The target is enoyl-CoA hydratase.

Target sequence: MTVAAHGPVTVIGLNRPDVRNAVDRPTAQALADAFRAFDADSEASVAVLHGEHGTFCAGADLKAIASDEGNRVAADGDGPMGPTRLRLGKPVIAALTGHAVAGGLELALWADLRVAEESAVMGVFCRRWGVPLIDGGTVRLPRLIGTSRAMDLVLTGRPVSAAEALDIGLVNRVVPDGTALTAAIELATEISRFPQECMRRDRLSLLEQEGLGEEAAIRNEYDHGLVSLQAGAVAGAARFADGAGRHGSFGSAQTTEQTTEQTTEETGR

Starting nanobody, numbered straight along the chain: QVQLQESGGGLVQAGGSLRLSCAASGSSIIDFDITWYRQAPGKQREWVATMYIGGWLFYASSVEGRFTLSRDNAKNTVYLQMNSLKPEDTAVYYCNLEFSIDEYWGQGTQVTVSS

Modelled complex:
Amino acid sequence: MTVAAHGPVTVIGLNRPDVRNAVDRPTAQALADAFRAFDADSEASVAVLHGEHGTFCAGADLKAIASDEGNRVAADGDGPMGPTRLRLGKPVIAALTGHAVAGGLELALWADLRVAEESAVMGVFCRRWGVPLIDGGTVRLPRLIGTSRAMDLVLTGRPVSAAEALDIGLVNRVVPDGTALTAAIELATEISRFPQECMRRDRLSLLEQEGLGEEAAIRNEYDHGLVSLQAGAVAGAARFADGAGRHGSFGSAQTTEQTTEQTTEETGR
Amino acid sequence: QVQLQESGGGLVQAGGSLRLSCAASGSSIIDFDITWYRQAPGKQREWVATMYIGGWLFYASSVEGRFTLSRDNAKNTVYLQMNSLKPEDTAVYYCNLEFSIDEYWGQGTQVTVSS
């Protein structure tokens, strides 16, 4: 497993080519720890998860399961693939090369966005050998592609091309082979340039609304938005106090101050 | 031990056809995803086509409509029918069998398409 910084972007890579980037217990622990460190790092804004050596992830390491090194399977704590039960405050982009299958598909679904190469293939390949989806696959897959399409993938274990995945909403971008990591880093860099608190709060609202009724979900959105507006009011007030009658720069501070001063409706956007 | 032997390569004029074979021993091909790759001199290995367990066929955009995968289970052999060949198809072609994390490769067969 590798970790590298590209400015505000943390790049986390699987590098077990002899097992097609399958995840064993030490790798699952290392992944979960790396994403916790990313989430806690004040210099990091967006993470990119990728597989080195031409594949994303083949799932759990079945050879390690046959030894004493089987993945941790428990009702609480980290998921068997590592990070799949983590609820980060920051976004993750999966860069998909080659196969993202079984538990590897579940890692990809745990990410917020998926950038796939033209030759990438996704699927519930664990159907073939009776290993369950136990890293959130039956929860997250239907949220992206709907229950009917998710049921087809779950029951048949069929392969899904990058083109089909884009068409049905399983992935967000399809790019030429060899370019998924670069494209994911570019997208992560763009996201990192936005006001981070507001973006992160909108992301949390979007994730948290699943399972809430509409009224509760709209209230939760308001609560997140109020924090963002208050942070904007503090930043705007500080800039106004510093820049009265001076030669300071003028950015979007007036927009922030006007929004804060004029108090938006309860949904805040 | 799973062993793969490719055959059927050779020299052909542009627009011509070849049929590659991949004969397997040591296991049945029906238990594997079956992939053809190719590698031209000085280039990285390129995916060509895959037959997945269950019979789903996927082709690279550069060969779709020209190349056809098939298999003969009784002979334990996979075929790549290559039609309308172009000079850009010149490469060593490799057969690959894959199941879960296990992977087996053949030695390769040379295909040369002259202008």
């Amino acid at each position: 497993m590798t970790v590298a910084a590209h400015g505000p972007v943390t790049v986390i890579g699987l590098n077990r080519p002899d097992v097609r980037n399958a995840v064993d217990r030490p790798t699952a622990q290392a992944l979960a720890d790396a994403f916790r460190a990313f989430d806690a790092d004040s210099e990091a804004s967006v993470a990119v998860l990728h597989g080195e050596h031409g594949t994303f992830c083949a799932g759990a390491d079945l050879k390690a399961i046959a030894s004493d090194e089987g993945n941790r399977v428990a009702a609480d704590g980290d998921g068997p693939m590592g990070p799949t039960r983590l609820r980060l405050g920051k976004p993750v982009i999966a860069a998909l090369t080659g196969h993202a299958v079984a538990g590897g598909l579940e890692l990809a679904l745990w990410a917020d966005l998926r950038v796939a190469e033209e030759s990438a293939v996704m699927g519930v390949f664990c159907r073939r050998w009776g290993v369950p989806l136990i890293d959130g696959g039956t929860v997250r897959l239907p949220r992206l592609i709907g229950t009917s399409r998710a049921m087809d993938l779950v029951l048949t274990g069929r392969p899904v091309s990058a083109a089909e995945a884009l068409d049905i909403g399983l992935v967000n971008r399809v790019v030429p082979d060899g370019t998924a990591l670069t494209a994911a880093i570019e997208l992560a860099t763009e996201i990192s340039r936005f006001p981070q608190e507001c973006m992160r709060r909108d992301r949390l609202s979007l994730l948290e609304q699943e399972g809430l009724g509409e009224e509760a979900a709209i209230r939760n959105e308001y609560d997140h938005g109020l924090v963002s507006l208050q942070a904007g009011a503090v930043a705007g007030a500080a800039r106004f106090a510093d820049g009265a009658g001076r030669h300071g720069s003028f950015g979007s501070a007036q927009t922030t101050e006007q929004t804060t001063e004029q108090t938006t409706e309860e949904t805040g956007r | 031990q799973v062993q793969l032997q490719e055959s059927g390569g050779g020299l052909v004029q542009a627009g011509g056809s070849l049929r590659l074979s991949c004969a397997a021993s040591g296991s049945s091909i029906i238990d594997f995803d079956i992939t053809w790759y190719r590698q031209a001199p000085g280039k990285q290995r390129e995916w060509v086509a895959t037959m997945y367990i269950g019979g789903w066929l996927f082709y690279a955009s550069s060969v779709e409509g020209r190349f056809t995968l098939s298999r003969d289970n009784a002979k334990n052999t996979v075929y790549l029918q290559m039609n309308s060949l172009k000079p850009e198809d010149t490469a060593v072609y490799y057969c690959n069998l894959e199941f879960s994390i296990d992977e087996y490769w053949g030695q390769g067969t040379q295909v040369t398409v002259s202008s």

Every verdict on binding here comes from a computed prediction of the interface, and the structures are modelled too; nothing was measured.

## Round 1: F58V/S100M

The first round put two substitutions into the starting design: F58V in CDR2 and S100M in CDR3. The pair ranked far worse and is expected to reduce affinity sharply, so the starting design remained the working design.

In that design, the binder's F58 lay against V121, P159, V160 and S161 of the target, while S100 touched the target's W129. The model did not settle on a placement for the double variant, so its new contacts can't be described. One plausible reason is size: valine is much smaller than phenylalanine and would cover less of that largely nonpolar patch. S100M changed at the same time, so the blame can't be divided.

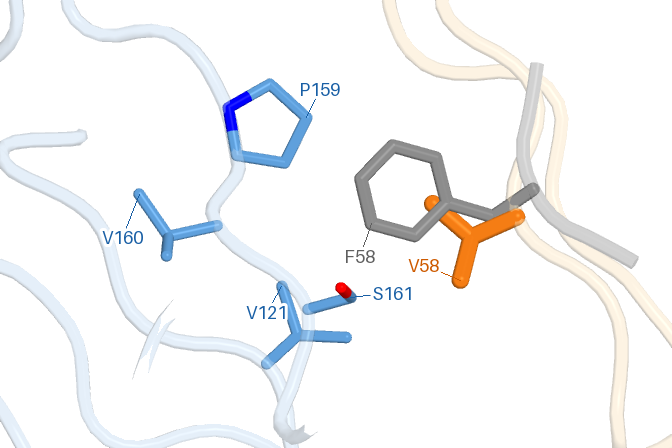
F58V with the old side chain in gray, the new one in orange and target residues V121, P159, V160 and S161 in blue. The close-ups each come from a single predicted structure, whose polar contacts are dashed; only those that persist from model to model count as bonds in the text.

## Round 2: Y52F/I101V

Next came Y52F in CDR2 with I101V in CDR3, again on the starting design. This pair ranked worse, though not drastically so, and the working design stood.

Y52 had made a hydrogen bond to the target's H99 and rested on V121, F125 and P159. F52 kept those three neighbors but lost the hydrogen bond, as it must without a hydroxyl. At 101, valine touched the same two target residues as isoleucine had, V19 and K63. The missing hydrogen bond is the clearest change and may explain the predicted loss, although valine is also slightly smaller than isoleucine and could have contributed.

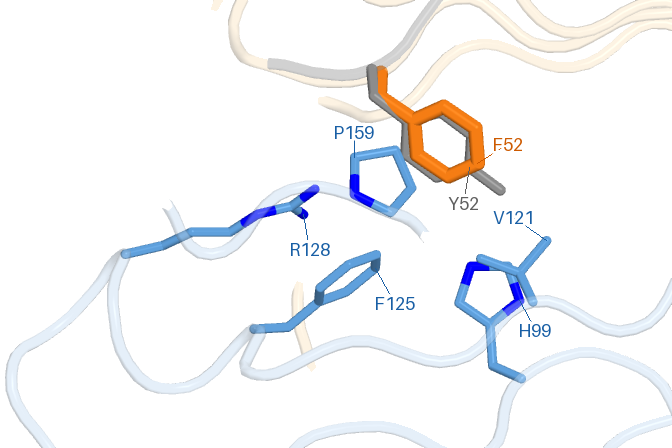
Y52F beside target residues H99, V121, F125, R128 and P159.

## Round 3: Y52L/F58Y/F99W

Round 3 changed three aromatic residues at once: Y52L and F58Y in CDR2, and F99W in CDR3. The outcome was far worse, with a large predicted drop in binding, and none of the three was kept.

Before the change, Y52 bonded to H99 and covered V121, F125 and P159; F58 covered V121, P159, V160 and S161; and F99 sat against W129. The variant had no reliable modelled position, so there is no new set of contacts to compare. Y52L removed both an aromatic ring and a hydroxyl, which may have hurt, but three simultaneous substitutions leave the cause open.

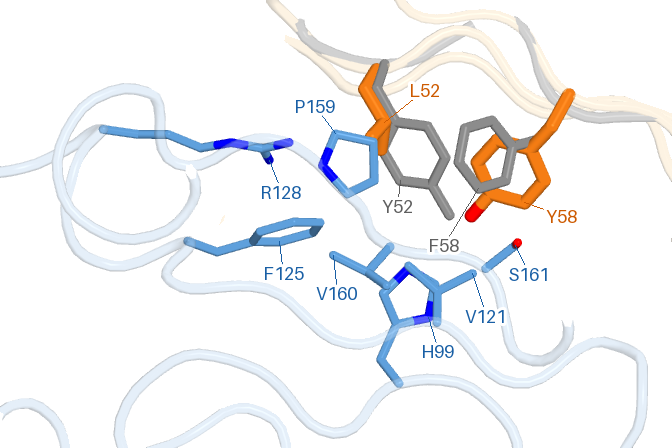
Y52L and F58Y laid onto the earlier design's pose, near target residues H99, V121, F125, R128, P159, V160 and S161.

## Round 4: Y52F/F99S/S100G

Y52F returned in this round, now joined by F99S and S100G in CDR3. The trio ranked far worse, and the starting design was still the one to beat.

Two of these positions, F99 and S100, had both touched the target's W129, while Y52 supplied the hydrogen bond to H99. Once more the model could not place the variant with confidence. F99S swapped a large aromatic side chain for a small polar one, a poor match for a tryptophan neighbor, and that may be part of the story. Y52F had ranked only moderately worse in its earlier pairing, but the partners differed, so this comparison is suggestive at best.

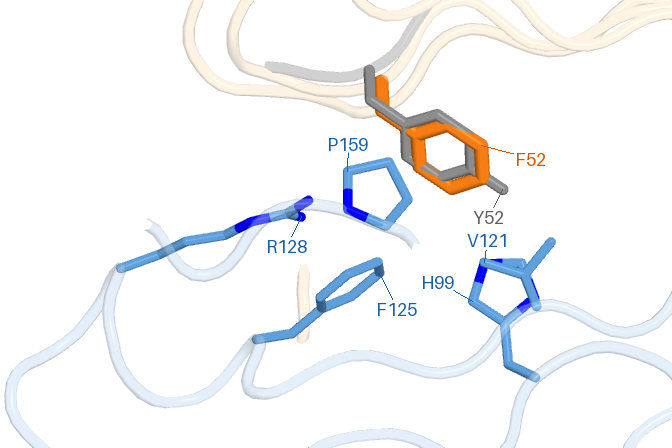
Y52F beside target residues H99, V121, F125, R128 and P159.

## Round 5: F58T/E98S/S100G

Here F58T in CDR2 was combined with E98S and S100G in CDR3. This set also ranked far worse and is expected to reduce affinity strongly; nothing was carried forward.

In the working design, E98 formed a salt bridge with the target's R20, F58 covered the patch around P159, and S100 met W129. No dependable placement emerged for the variant. On chemistry alone, F58T traded a big nonpolar ring for a small, partly polar side chain, and E98S removed a negative charge facing an arginine. Either could matter, and this round cannot say which did.

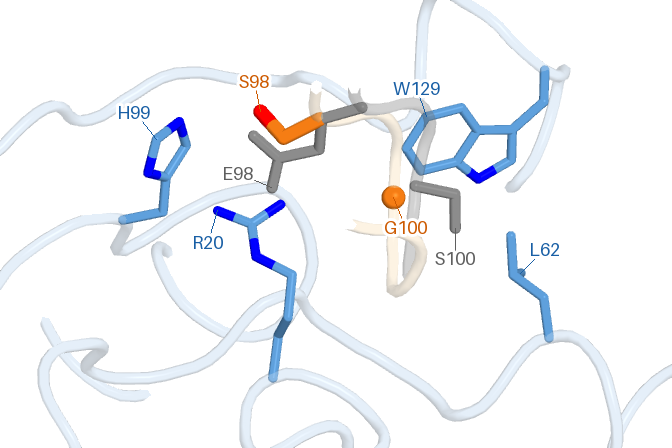
E98S and S100G near target residues R20, L62, H99 and W129.

## Round 6: I53D/F99W/I101E

Round 6 held I53D in CDR2, with F99W and I101E in CDR3. It came out level with the working design, which therefore stayed in place.

I53 had rested on the target's R128, but D53 scarcely reached it, despite the opposite charges. W99 kept the contact with W129, one aromatic ring replacing another. The larger change was at 101: isoleucine had touched V19 and K63, whereas the side chain of E101 hydrogen-bonded to the backbone of L62 and K63 and also lay against D61. Glutamate and aspartate are both negative, so that closeness probably offset some of the gain from the new hydrogen bonds.

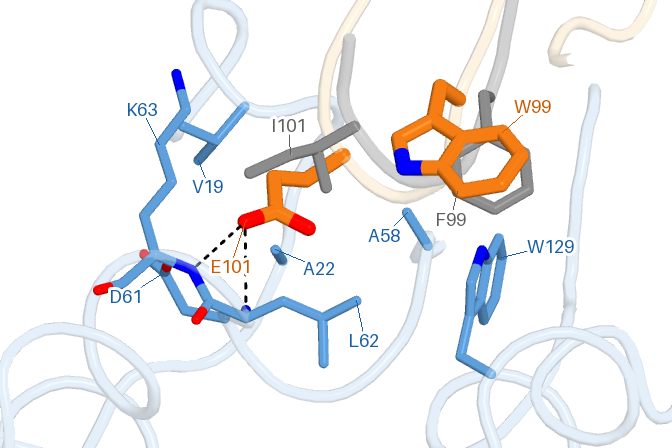
F99W and I101E among target residues V19, A22, A58, D61, L62, K63 and W129.

## Round 7: D33N/F58L

The next pair was D33N in CDR1 and F58L in CDR2. It ranked far worse, a large predicted loss, and the starting design survived again.

D33 had formed a salt bridge with the target's R128. Asparagine is close to aspartate in size but carries no charge, so that salt bridge could not be remade at this position. F58L kept a nonpolar side chain but gave up the aromatic ring. The model found no trustworthy placement for the variant. The lost charge is a reasonable suspect, but F58L came along with it, and the two effects cannot be separated.

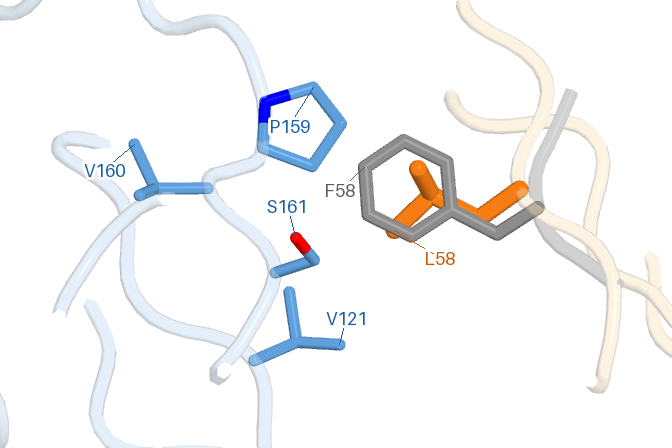
F58L beside target residues V121, P159, V160 and S161.

## Round 8: I53F/E98G/I101M

This round combined I53F in CDR2 with E98G and I101M in CDR3. It ranked better than the starting design and is expected to enhance affinity, so all three substitutions were carried forward into a new working design.

M101 made the most visible change. Isoleucine had touched V19 and K63; methionine reached those two plus A22, D61 and L62. F53 still rested on R128. G98 gave up the salt bridge with R20, though the backbone of S100 now hydrogen-bonded to that same arginine, and S61 gained a hydrogen bond to the target's E118. Y52 lost its bond to H99. The longer, flexible methionine probably helped by covering more surface, but no variant isolated it.

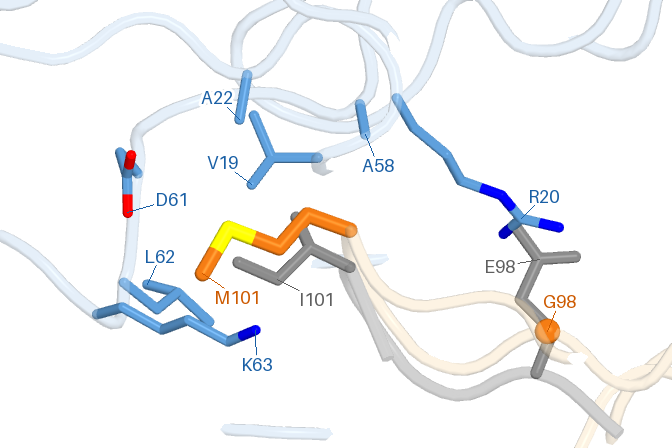
E98G and I101M near target residues V19, R20, A22, A58, D61, L62 and K63.

## Round 9: D33W/M101Y

Built on the new working design, round 9 paired D33W in CDR1 with M101Y in CDR3. It ranked worse, and both were dropped.

W33 gave up the salt bridge with R128 and lay against H99 and F125 instead, while the binder's D31 took over the pairing with R128. Y101 kept all of methionine's neighbors, added R20, and hydrogen-bonded to D61 and to the backbone of K63. Y52 recovered its bond to H99. On the other side, the S61 bond to E118 and the S100 backbone bond to R20 both disappeared. With more contacts gained than lost, this list does not explain the poorer ranking.

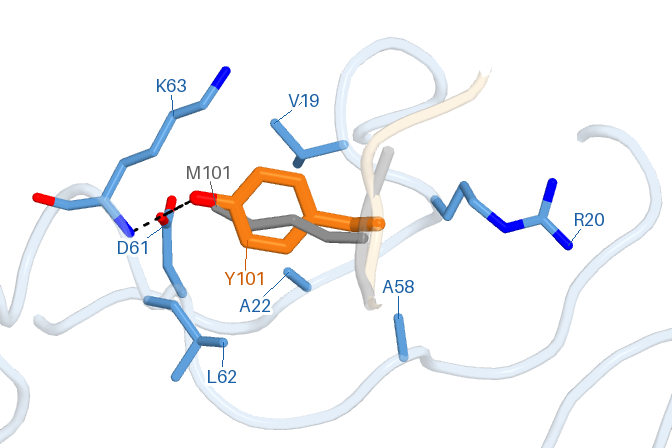
M101Y among target residues V19, R20, A22, A58, D61, L62 and K63.

## Round 10: D33E/F53M

D33E in CDR1 and F53M in CDR2 made up this round. The pair ranked worse than the working design, which went on unchanged.

Glutamate kept the negative charge, and E33 formed salt bridges with both R20 and R128, where D33 had paired with R128 alone. M53 still rested on R128. Y52 regained its hydrogen bond to H99, and F58 picked up V121. The one recorded loss was the contact between the binder's E103 and R20. Glutamate is one carbon longer than aspartate, and that extra length may have suited the site less well, but the contacts themselves give no clear reason.

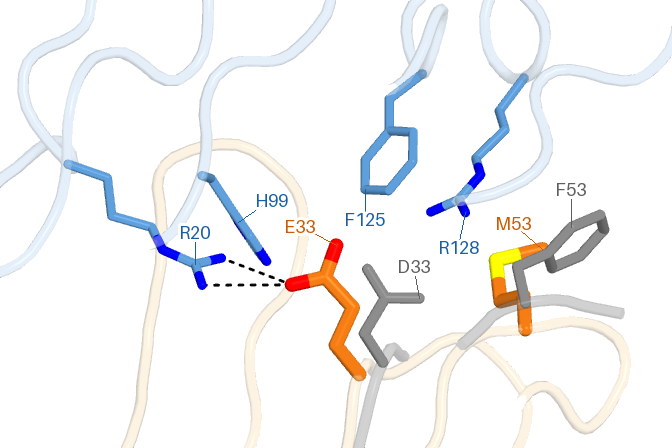
D33E and F53M near target residues R20, H99, F125 and R128.

## Round 11: Y52W/F58Y

Both substitutions in round 11 sat in CDR2: Y52W and F58Y. The result was far worse, with a large predicted loss, and neither was kept.

W52 covered V121, F125 and P159 as tyrosine had, and touched H99 too. Y58 went the other way. Phenylalanine had lain against P159, V160 and S161, but tyrosine kept only P159, where its side chain hydrogen-bonded to the backbone. The added hydroxyl may be a poor fit in a spot that a plain nonpolar ring had filled. Y52W remains a possible contributor, even though its own contacts looked sound.

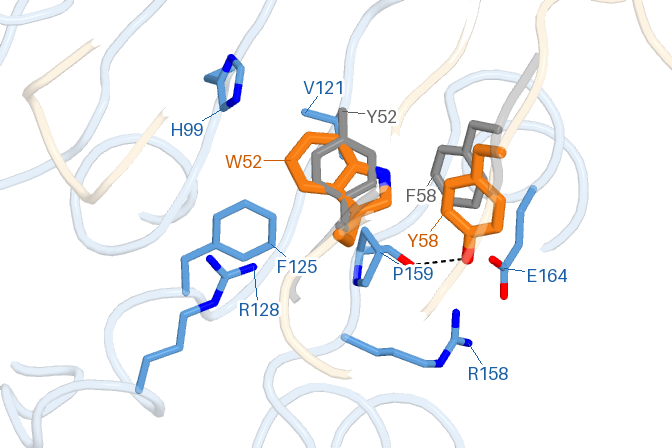
Y52W and F58Y beside target residues H99, V121, F125, R128, R158, P159 and E164.

## Round 12: F58Y/S100L

F58Y came back, this time with S100L in CDR3. The pair ranked worse, and the working design held its place.

L100 looked respectable on paper: its backbone kept the hydrogen bond to R20, and its side chain touched F125 as well as W129. Y58 touched P159 and S161 but no longer V160, and the S61 bond to E118 was gone. As before, a polar hydroxyl on the ring at 58 may have cost something in this mostly nonpolar area. The extra contact from leucine evidently did not make up the difference.

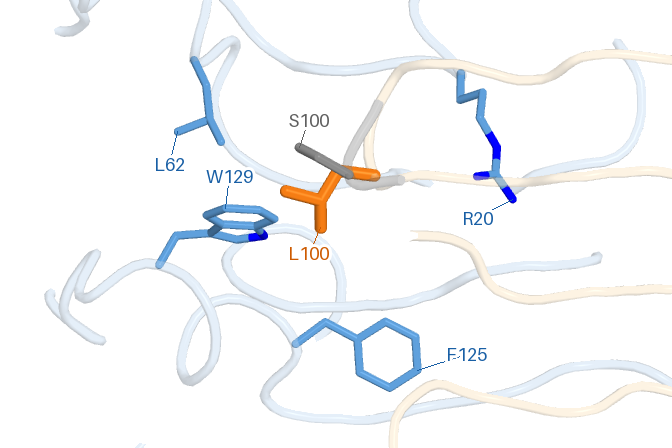
S100L near target residues R20, L62, F125 and W129.

## Round 13: Y52F/F58L/D102G

Round 13 brought together Y52F and F58L in CDR2 and D102G in CDR3. It ranked far worse and is expected to reduce affinity strongly, so nothing changed in the working design.

F52 kept all of tyrosine's neighbors. L58 was left with S161 alone, and G102, having no side chain to offer, lost the salt bridge that D102 had made with K63. The rest of CDR3 changed as well: S100 lost both R20 and W129, M101 lost V19, and F99 gained R20, A58 and H99. The smaller side chains at 58 and 102 probably left the interface less well filled.

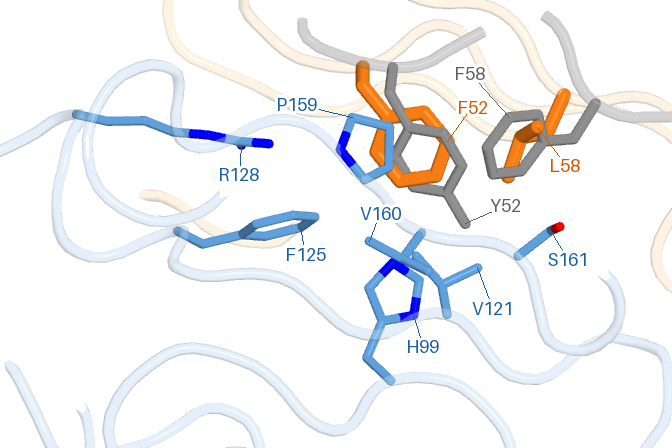
Y52F and F58L beside target residues H99, V121, F125, R128, P159, V160 and S161.

## Round 14: F53T/D102W

Two substitutions made up this round: F53T in CDR2 and D102W in CDR3. The pair ranked better and is expected to enhance affinity, so both were carried forward and the working design changed again.

D102 had formed a salt bridge with K63. W102 gave that up and lay against L62, a swap of charge for a large nonpolar surface that probably suits a leucine neighbor. T53 had little contact with R128, which suggests that the bulk of F53 was not needed. Y52 regained its hydrogen bond to H99 and F58 touched V121 again, while S61 lost its bond to E118. The two substitutions were never tested apart.

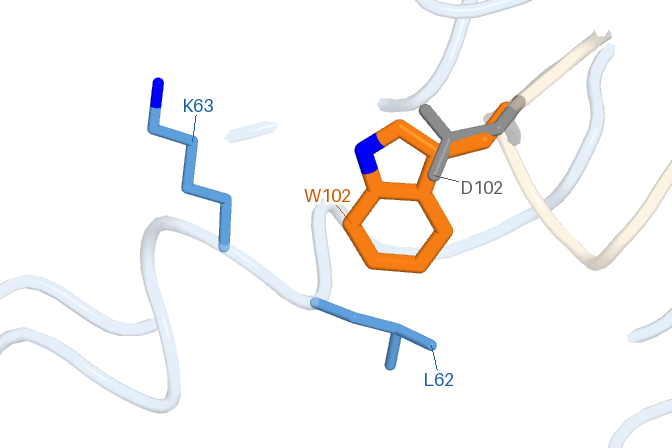
D102W beside target residues L62 and K63.

## Round 15: D33R/F99L

On the updated working design, D33R in CDR1 was joined by F99L in CDR3. The pair ranked far worse, and neither was retained.

D33 had been in a salt bridge with R128, and F99 had sat against W129. The model offered no firm position for the variant. D33R reversed the charge, setting an arginine where the target already has one, and repulsion between the two is a likely part of the problem. F99L also took away an aromatic ring, so the loss cannot be pinned on the charge alone.

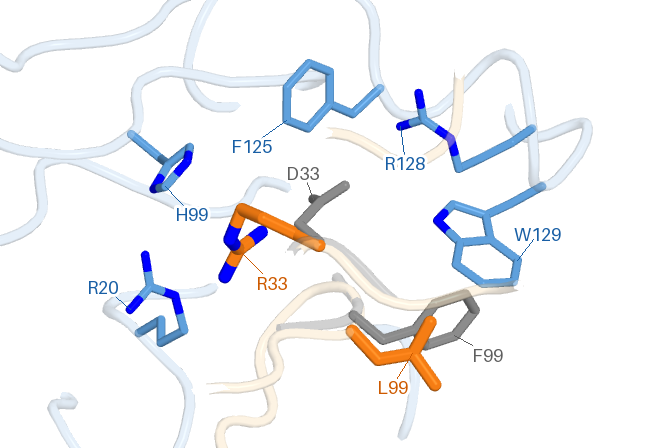
D33R and F99L near target residues R20, H99, F125, R128 and W129.

## Round 16: D33P/S100D/W102D

This round held D33P in CDR1 with S100D and W102D in CDR3, the last of which restored the original residue at 102. It ranked far worse, and the working design stayed put.

The positions involved had supplied the salt bridge to R128, the S100 contacts with R20 and W129, and the tryptophan's contact with L62. No convincing placement came back for the variant. Proline cannot carry the charge that D33 used, which is one plausible cost, but the other two substitutions may have added to it.

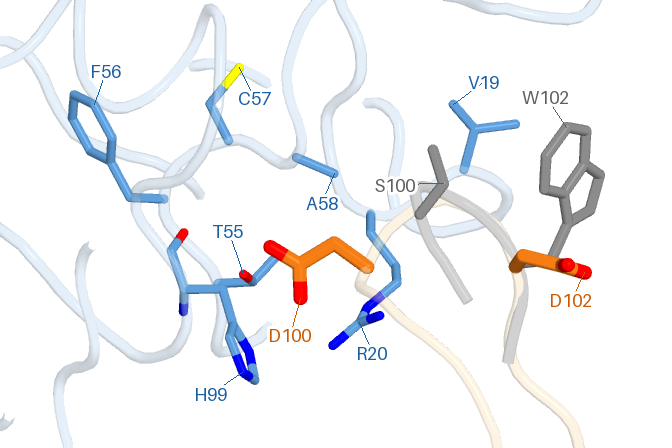
S100D and W102D laid onto the earlier design's pose, near target residues V19, R20, T55, F56, C57, A58 and H99.

## Round 17: D33E/W102E

The last round paired D33E in CDR1 with W102E in CDR3. It ranked far worse, with a large predicted reduction in affinity, and both were left out.

E33 now formed its salt bridge with R20 and no longer with R128. E102 paired with K63, much as the original aspartate had, but the tryptophan's contact with L62 was gone. S61 regained hydrogen bonding to E118. New charge pairs therefore did not rescue the design, perhaps because they replaced the nonpolar surface of W102 and the original pairing with R128.

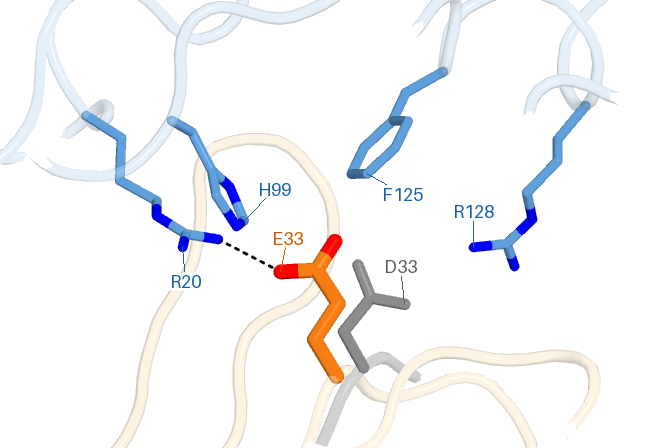
D33E near target residues R20, H99, F125 and R128.

## The best design

The best design was the one that came out of round 14. It ranked far better than the start and differs from it by I53T/E98G/I101M/D102W.

Final sequence: QVQLQESGGGLVQAGGSLRLSCAASGSSIIDFDITWYRQAPGKQREWVATMYTGGWLFYASSVEGRFTLSRDNAKNTVYLQMNSLKPEDTAVYYCNLGFSMWEYWGQGTQVTVSS

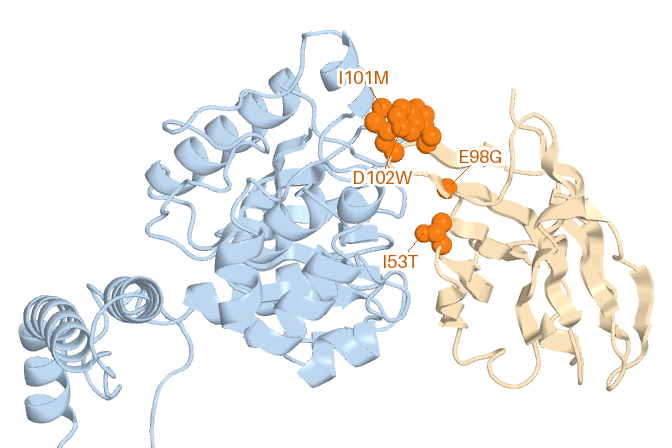
The whole final complex, with the target in pale blue, the binder in pale orange and the side chains that differ from the start as orange spheres.

## What this target wants from a binder

The predictions favor an aspartate at 33, facing R128. Every replacement there ranked worse, including glutamate, though always alongside another substitution. They also favor a phenylalanine at 58 against P159, V160 and S161; valine, threonine, leucine and tyrosine all came in losing combinations. At 52, tyrosine was never bettered, but its bond to H99 is not essential, since one improved design lacked it.

In CDR3, an aromatic residue at 99 suits W129: tryptophan was tolerated once, while serine and leucine appeared only in sets that ranked far worse. S100 is best left alone. Methionine at 101 spreads well over the region from V19 to K63, and tryptophan at 102 suits L62. Position 53 is forgiving, and the salt bridge from E98 proved dispensable.

What to avoid is losing or reversing the charge at 33, shrinking the side chain at 58, or counting on extra contacts and salt bridges alone to improve the ranking. Most of these substitutions were made in company, so each lesson is a leaning rather than a proof.